# Editing a helical minibinder against a PilZ domain protein

## The starting design

The target is a PilZ domain-containing protein from Pseudomonadaceae. All structures and binding outcomes described here are computed, not measured.

Target sequence: MRRFLRHPSDMPVELVQRKHAFLPRQRLNNISLGGVACNSSKGFRKGTAVELRIPLLGEQARYPGVVAWCRKQQEDSYLVGIAFIDEDTLFRARMVEQVCQIEHYRHQREQELGTVLEVETVAREWIALHAAEFPSTQIH

Starting binder: QSALERAFKRAKKAMKDFQELIDELEKKSNSENKEFAKIFKIALKLGFKDWIKWMYKKEKKEEQQQ

A model of the two together, with the target as the first chain:
């Protein structure tokens, strides 16, 4: 659980199956390095080659990996864990997910307080709450 | 060859890639993308040293696993 960051449910995310991709067999054994978990309307088999995309961040926010696990939550709703093709991709994906979590936190705090919050204040607050776990923030 | 040099090189490459994402976000006129870019910049500024430390620990751990 601590090894997979949960992509915020209020932020668009895409999982695209990759065809013709060669992935080393050991990628399935890299689940211990962590990854990203996100909601999907589709189920995927463990080992499926996929690409995690975060459309709000543009075309360069693409992170190739493999499905590490897939859990059905209800009809047409799955939680999918993605392990990435290498450690550098993992770094990039986890950092981007932390940025997404800070943005999600900002929206929550603004709704709770009924006002617009300064971005640096919110970011520092979020980081303080997760200081012992950076960059390996828990999945929530 | 050293774990520290490898960690620094990998962190530098990651920082370049993140800067490209920030640049693309800033080109868009959408206020939401501008706020994203600000959060990205703050996260990079506050986290850069910790990234190098994290990567260094990981490089050392992988050496011990061999």
């Amino acid at each position: 659980m601590r090894r997979f960051l949960r992509h915020p449910s209020d932020m668009p995310v895409e999982l695209v199956q990759r065809k013709h991709a060669f992935l080393p067999r050991q990628r399935l054994n890299n689940i211990s390095l962590g990854g990203v978990a996100c909601n999907s309307s589709k189920g995927f088999r463990k080992g499926t080659a996929v690409e995690l995309r975060i459309p709000l961040l543009g075309e360069q926010a693409r992170y190739p990996g493999v499905v590490a696990w897939c859990r059905k939550q209800q009809e047409d709703s799955y939680l999918v864990g993605i392990a990435f093709i290498d450690e550098d991709t993992l770094f990039r994906a986890r950092m981007v997910e932390q940025v997404c979590q800070i943005e999600h936190y900002r929206h929550q705090r603004e709704q709770e307080l009924g006002t617009v919050l300064e971005v640096e204040t919110v970011a520092r607050e979020w980081i303080a709450l997760h200081a012992a776990e950076f960059p390996s923030t828990q999945i929530h | 060859q050293s774990a520290l040099e490898r960690a620094f090189k990998r962190a530098k490459k990651a920082m370049k890639d993140f800067q490209e994402l920030i640049d693309e976000l800033e080109k868009k006129s959408n206020s939401e993308n501008k706020e994203f870019a600000k959060i990205f910049k703050i996260a990079l500024k506050l986290g850069f040293k910790d990234w190098i430390k994290w990567m260094y620990k990981k490089e050392k751990k992988e050496e011990q696993q061999q």

The 66-residue binder lays two helices against the target. On the first, Arg10 and Asp17 form salt bridges with the target's Glu87/Asp88 and Arg92, respectively, while Phe18, Leu21 and Leu25 supply nonpolar contacts. On the second, Phe36, Ile39 and Phe40 gather around target Val99, Ile42 and Leu46 meet the stretch from target Val119 to Ile127, and Leu44, Trp51, Trp54 and Met55 cover target Phe91 and Met95.

Each round edits the best design so far, called the template, and is compared with it. Edits always refer to the binder.

## Round 1: K38E/D50Y

Both edits fall on the second helix, where Lys38 grazes target Val119 and Asp50 has no consistent partner. Predicted affinity decreases, and the starting design remains the template.

Tyr50 reaches target Phe134, but Glu38 makes no lasting contact. The charge reversal may be unfavorable near the target's Glu118 and Glu120, although the two edits cannot be separated.

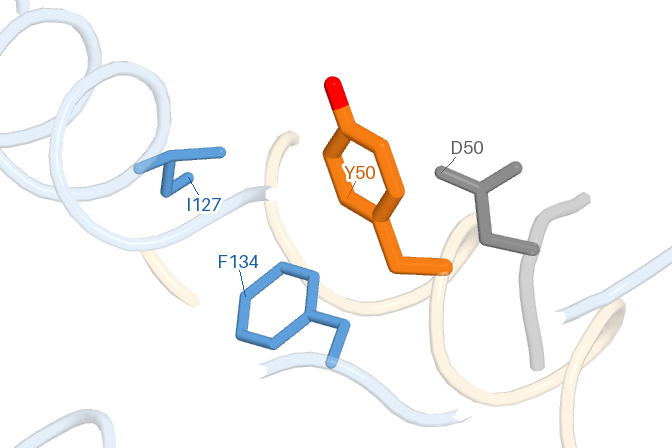
D50Y near target Ile127 and Phe134, with the old side chain in gray, the new one in orange and target residues in blue. Only one of the repeated predictions is pictured each time, with dashes for its possible hydrogen bonds; the text counts only contacts that most of the models share.

## Round 2: L21I/A43E

Leu21, on the first helix, rests against the target's Gln60 and Ala61, while Ala43, on the second, lies at the edge of target Met95 and Val99. The predicted effect is neutral, so the template stays.

Ile21 keeps target Gln60 and exchanges Ala61 for Leu57. Glu43 hydrogen-bonds to target Gln98 and touches Val99. A similarly sized hydrocarbon seems tolerable at 21, and the added hydrogen bond brings no evident net gain.

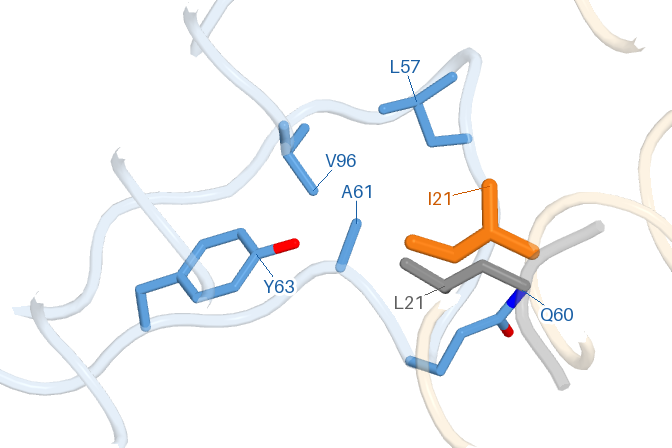
L21I among target Leu57, Gln60, Ala61, Tyr63 and Val96.

## Round 3: D17E/E35R/W51Y

Asp17 pairs with target Arg92, Glu35 only brushes target Arg106 and Val119, and Trp51 contacts target Met95 and Phe134. The modelled interface improves, and this variant becomes the template.

Glu17 preserves the salt bridge. Arg35 forms a new one with target Glu103 and lies along Val119 and Arg106, despite sharing the latter's charge. Tyr51 sits against target Phe91 and Met95. The new charge pair is a plausible contributor, but the gain belongs to the set as a whole.

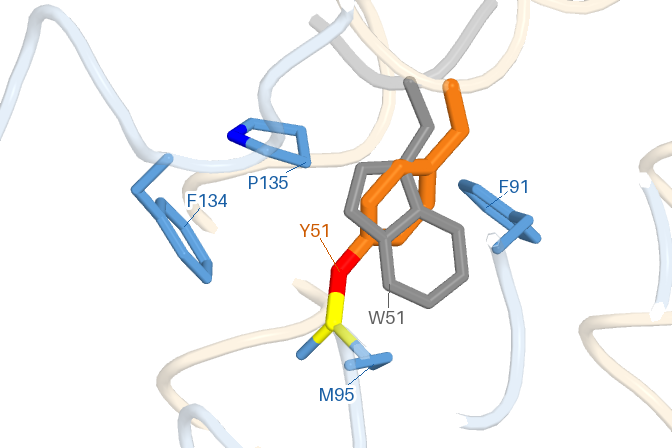
W51Y beside target Phe91, Met95, Phe134 and Pro135.

## Round 4: K38V/L46Q

In the new template, Lys38 bridges to target Glu118 and touches Val119, while Leu46 meets target Arg124 and Ile127. Predicted affinity is essentially unchanged, and neither edit is kept.

Val38 retains only target Val119, and Gln46 only Ile127. Elsewhere, binder Tyr51 gains a hydrogen bond to target Asp88. Either the lost contacts matter little or such adjustments offset them.

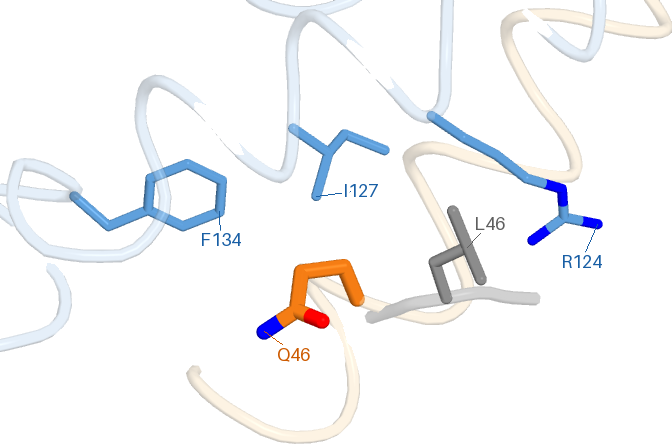
L46Q near target Arg124, Ile127 and Phe134.

## Round 5: L25A/D50T

Leu25 leans on target Leu57 from the first helix, and Asp50 just reaches target Pro135. This pair underperforms in silico and is dropped.

Ala25 is too short to maintain contact, while Thr50 meets target Thr137 and Gln138. Losing the hydrophobic pairing of two leucines could explain the decline, though Thr50 may share responsibility.

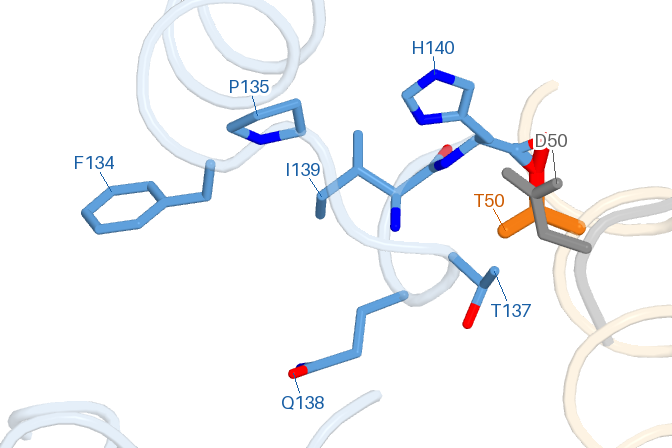
D50T beside the target segment from Phe134 to His140.

## Round 6: F36I

Phe36, early in the second helix, touches the target's Met11, Leu56, Leu57 and Glu103. With isoleucine in its place, predicted affinity increases, and the edit joins the template.

Ile36 keeps only target Leu56 and Glu103, but neighboring binder Phe40 now reaches target Leu57. A more compact hydrophobic side chain probably lets the helix settle better. A residue that touches more of the target does not necessarily fit it better.

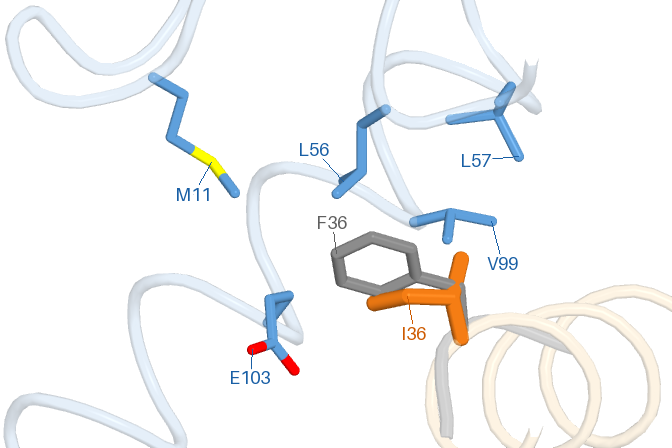
F36I among target Met11, Leu56, Leu57, Val99 and Glu103.

## Round 7: I36T

Threonine now replaces Ile36, which sits against target Leu56 and Glu103. The modelled interface deteriorates sharply, so isoleucine stays.

Thr36 only skims the surface. Binder Arg35 also loses its bridge to target Glu103, Phe40 loses target Leu57, and Leu44 loses target Met95. Threonine is beta-branched like isoleucine, but smaller and polar, which suggests that this site needs enough nonpolar bulk to seat the surrounding helix.

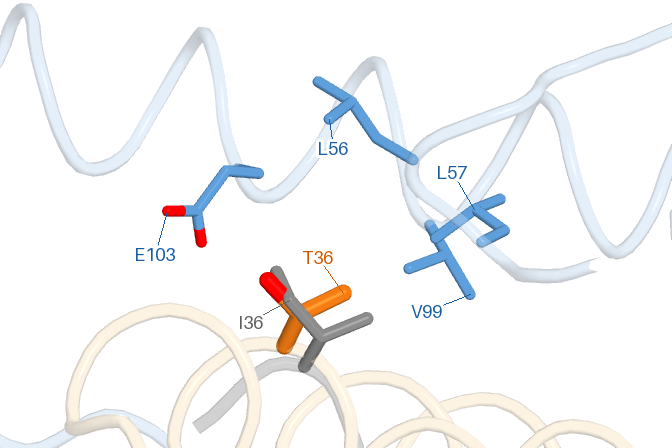
I36T with target Leu56, Leu57, Val99 and Glu103.

## Round 8: L25F/R35K

Leu25 contacts target Leu57, and Arg35 pairs with target Glu103 while lying against Arg106 and Val119. The predicted effect is strongly negative, and the template is retained.

Phe25 still touches target Leu57. Lys35 loses the salt bridge yet remains near the positive target Arg106, so it may keep the repulsion without the compensating attraction. The bulkier ring at 25 could also contribute, since binder Leu21 loses target Ala61.

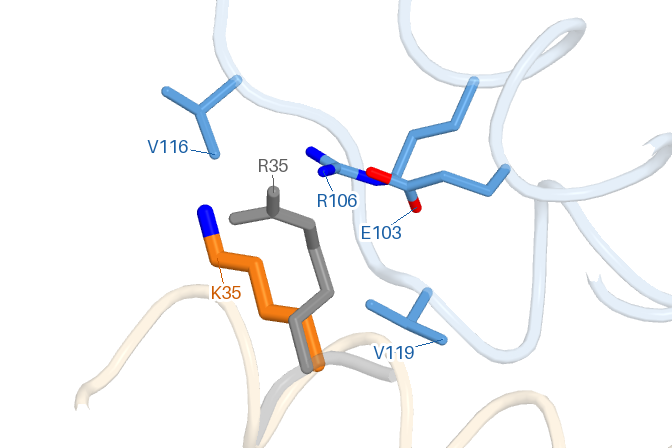
R35K near target Glu103, Arg106, Val116 and Val119.

## Round 9: I39N/F40W

These neighbors occupy the middle of the interface. Ile39 contacts target Val99, Ile102, Glu103 and Val119, and Phe40 covers target Leu57, Val96 and Val99. Predicted affinity decreases steeply, and both edits are discarded.

Asn39 hydrogen-bonds to target Glu103 but gives up Val99 and Ile102. Trp40 extends toward target Met11, Leu56 and Cys100. The binder's pose shifts, pulling its Phe18 away from target Phe91 and Arg92. A polar amide on a hydrophobic patch, an oversized ring, or both may be responsible.

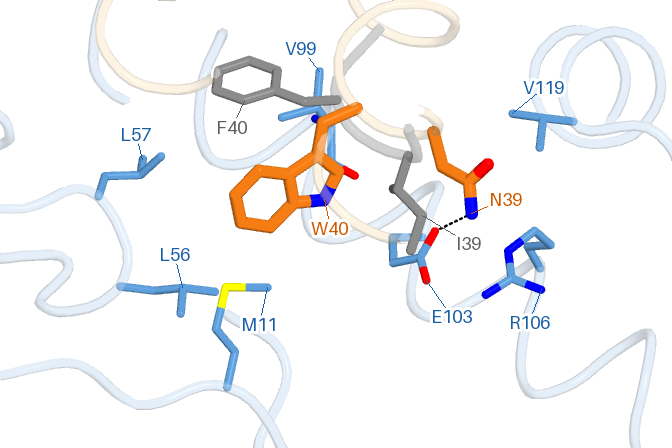
I39N/F40W near target Leu56, Leu57, Val99, Glu103 and Val119, with the old binder superimposed on the new pose.

## Round 10: L21A

This edit trims Leu21, which lies against target Gln60 and Ala61, to a methyl side chain. The variant underperforms by a wide margin in silico and is set aside.

Ala21 has no lasting contact, and binder Glu17 and Trp54 lose their packing against target Arg92 and Phe91, respectively. Together with the isoleucine tolerated in round 2, this suggests that a sizable aliphatic group at 21 anchors the first helix.

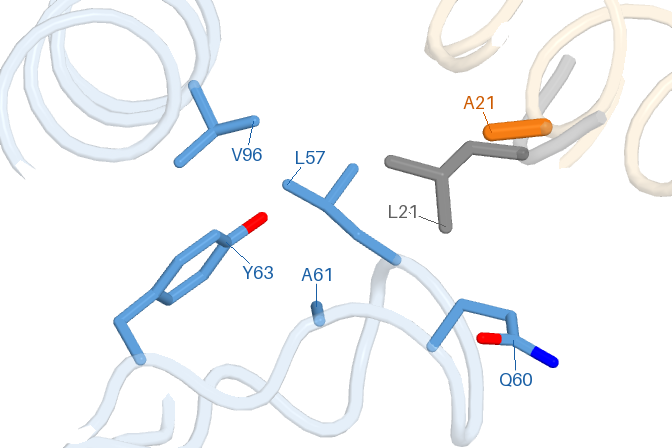
L21A among target Leu57, Gln60, Ala61, Tyr63 and Val96.

## Round 11: E24F/I36L/D50P

Glu24, on the first helix, brushes target Gln60. Ile36 contacts target Leu56 and Glu103, and Asp50 touches target Ser136. The modelled interface deteriorates, leaving the template as it is.

Phe24 finds target Leu57 and Gly58, and Pro50 stays with Ser136. Leu36 loses target Leu56, and binder Phe40 again loses target Leu57. Shape may therefore matter at 36 alongside hydrophobicity, although the accompanying edits leave this uncertain.

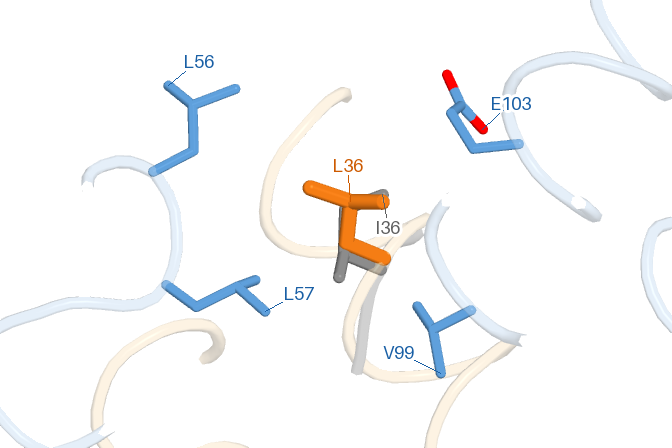
I36L beside target Leu56, Leu57, Val99 and Glu103.

## Round 12: A14I/N30S/D50P

Ala14 faces target Phe91 from the first helix, Asn30 sits in the connecting loop without a target partner, and Asp50 touches target Ser136. The variant performs on par with the template in silico and is not adopted.

Ile14 adds target Asp88 and Arg92, Ser30 remains uninvolved, and Pro50 grazes target Ile139. There appears to be room at 14, with no evident reward for filling it. Proline's tolerance here also points toward the other edits as the trouble in round 11.

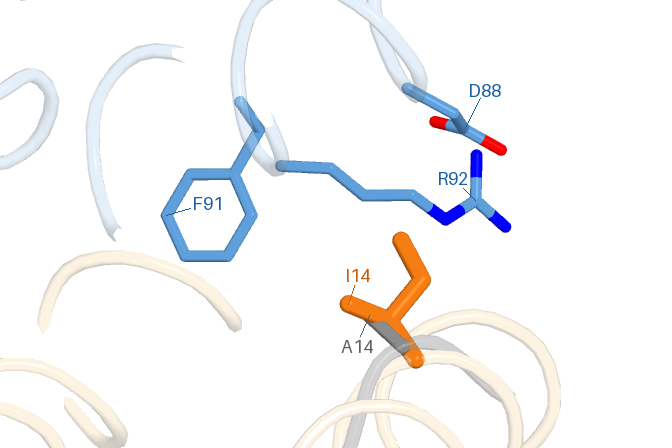
A14I next to target Asp88, Phe91 and Arg92.

## Round 13: I42V/M55L

On the second helix, Ile42 contacts target Val119, Glu120 and Ala123, while Met55 lightly touches target Asp88. The predicted effect is positive, and both edits enter the template.

Val42 keeps target Glu120 and Ala123, and Leu55 remains marginal. The new contacts arise elsewhere: binder Lys45 bridges to target Glu120, and binder Phe48 meets target Phe91. The smaller valine may allow the helix to reseat slightly, but neither edit is tested alone.

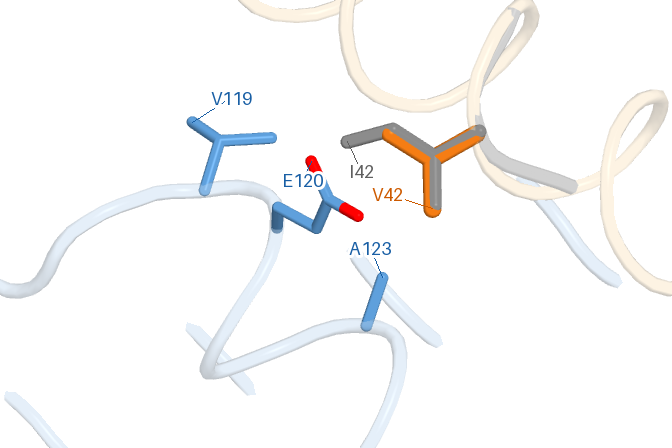
I42V against target Val119, Glu120 and Ala123.

## Round 14: K58R

Lys58, late in the second helix, lies against target Glu87 and forms a salt bridge with it. Arginine leaves predicted affinity about the same, so lysine is kept.

Arg58 preserves the bridge, suggesting that either positive side chain serves at this edge of the interface.

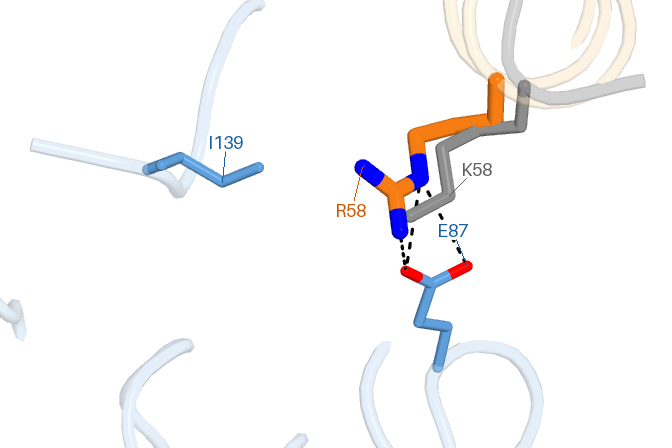
K58R near target Glu87 and Ile139.

## Round 15: E24F/L44F/L46Y

Glu24 currently has no regular partner, Leu44 rests on target Met95, and Leu46 contacts target Arg124 and Ile127. With aromatic rings at all three positions, predicted affinity decreases greatly, and the template stands.

Phe24 reaches target Leu57 and Gly58, but Phe44 hardly meets Met95 and Tyr46 keeps only Ile127. The binder's Lys45 salt bridge and Phe48 contact both disappear, as though added bulk unseats the second helix.

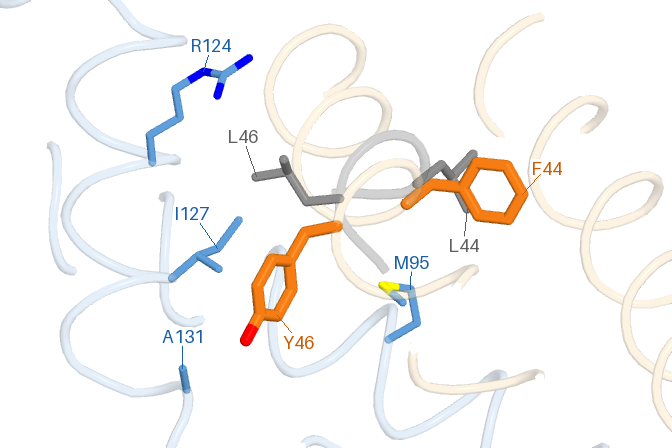
L44F and L46Y with target Met95, Arg124, Ile127 and Ala131.

## Round 16: L44F

Here phenylalanine alone replaces Leu44, which lies against target Met95. The predicted effect is again strongly negative, and Leu44 is retained.

Phe44 makes only glancing contact with target Met95, and binder Phe48 loses target Phe91. The rigid ring probably cannot occupy the space that leucine fits. This edit is enough to cause a large loss, so round 15 says little about its two companions.

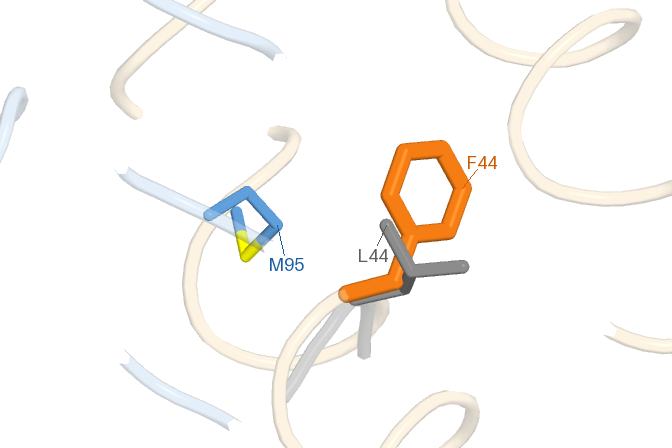
L44F beside target Met95.

## The final design and what the target favors

The best design is the template from round 13, carrying D17E/E35R/F36I/I42V/W51Y/M55L. It far outperforms the starting design in silico, and its interface is predicted with confidence.

Final binder: QSALERAFKRAKKAMKEFQELIDELEKKSNSENKRIAKIFKVALKLGFKDYIKWLYKKEKKEEQQQ

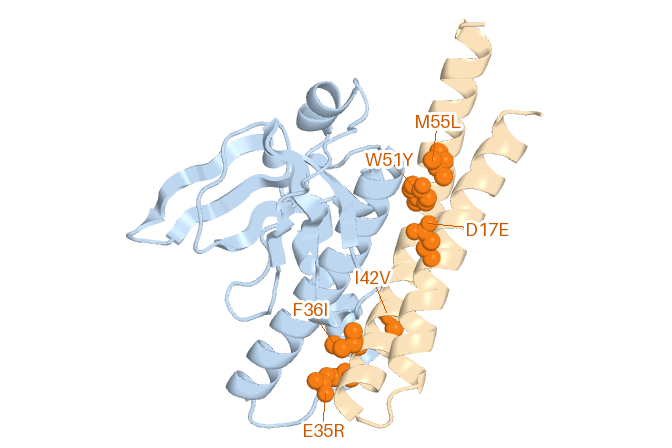
The final complex, with the target in pale blue, the binder in pale orange and side chains that differ from the start as orange spheres.

The predictions favor a closely fitted hydrophobic center. Single edits give the clearest evidence: binder position 21 needs a substantial aliphatic side chain against target Gln60 and Ala61, position 36 prefers isoleucine beside target Leu56, and position 44 prefers leucine to phenylalanine on target Met95. Combined edits also support keeping Ile39 and Phe40 over target Val99, and a compact valine at 42 by target Ala123. Binder Phe18, Phe48 and Tyr51 complete the modelled cover of target Phe91.

Around this center, the favored design matches charges. Binder Arg10 and Lys58 face the acidic target patch at Glu87 and Asp88, and binder Glu17 pairs with target Arg92. Binder Arg35, Lys38 and Lys45 meet target Glu103, Glu118 and Glu120, respectively. Lysine and arginine appear interchangeable at 58, whereas arginine is the safer choice at 35.

The predictions disfavor alanine at 21, threonine at 36, phenylalanine at 44, and asparagine at 39 combined with tryptophan at 40. New contacts from peripheral positions 24 and 50 never accompany a predicted gain. This target appears to reward side chains whose size and shape let their neighbors reach the surface too.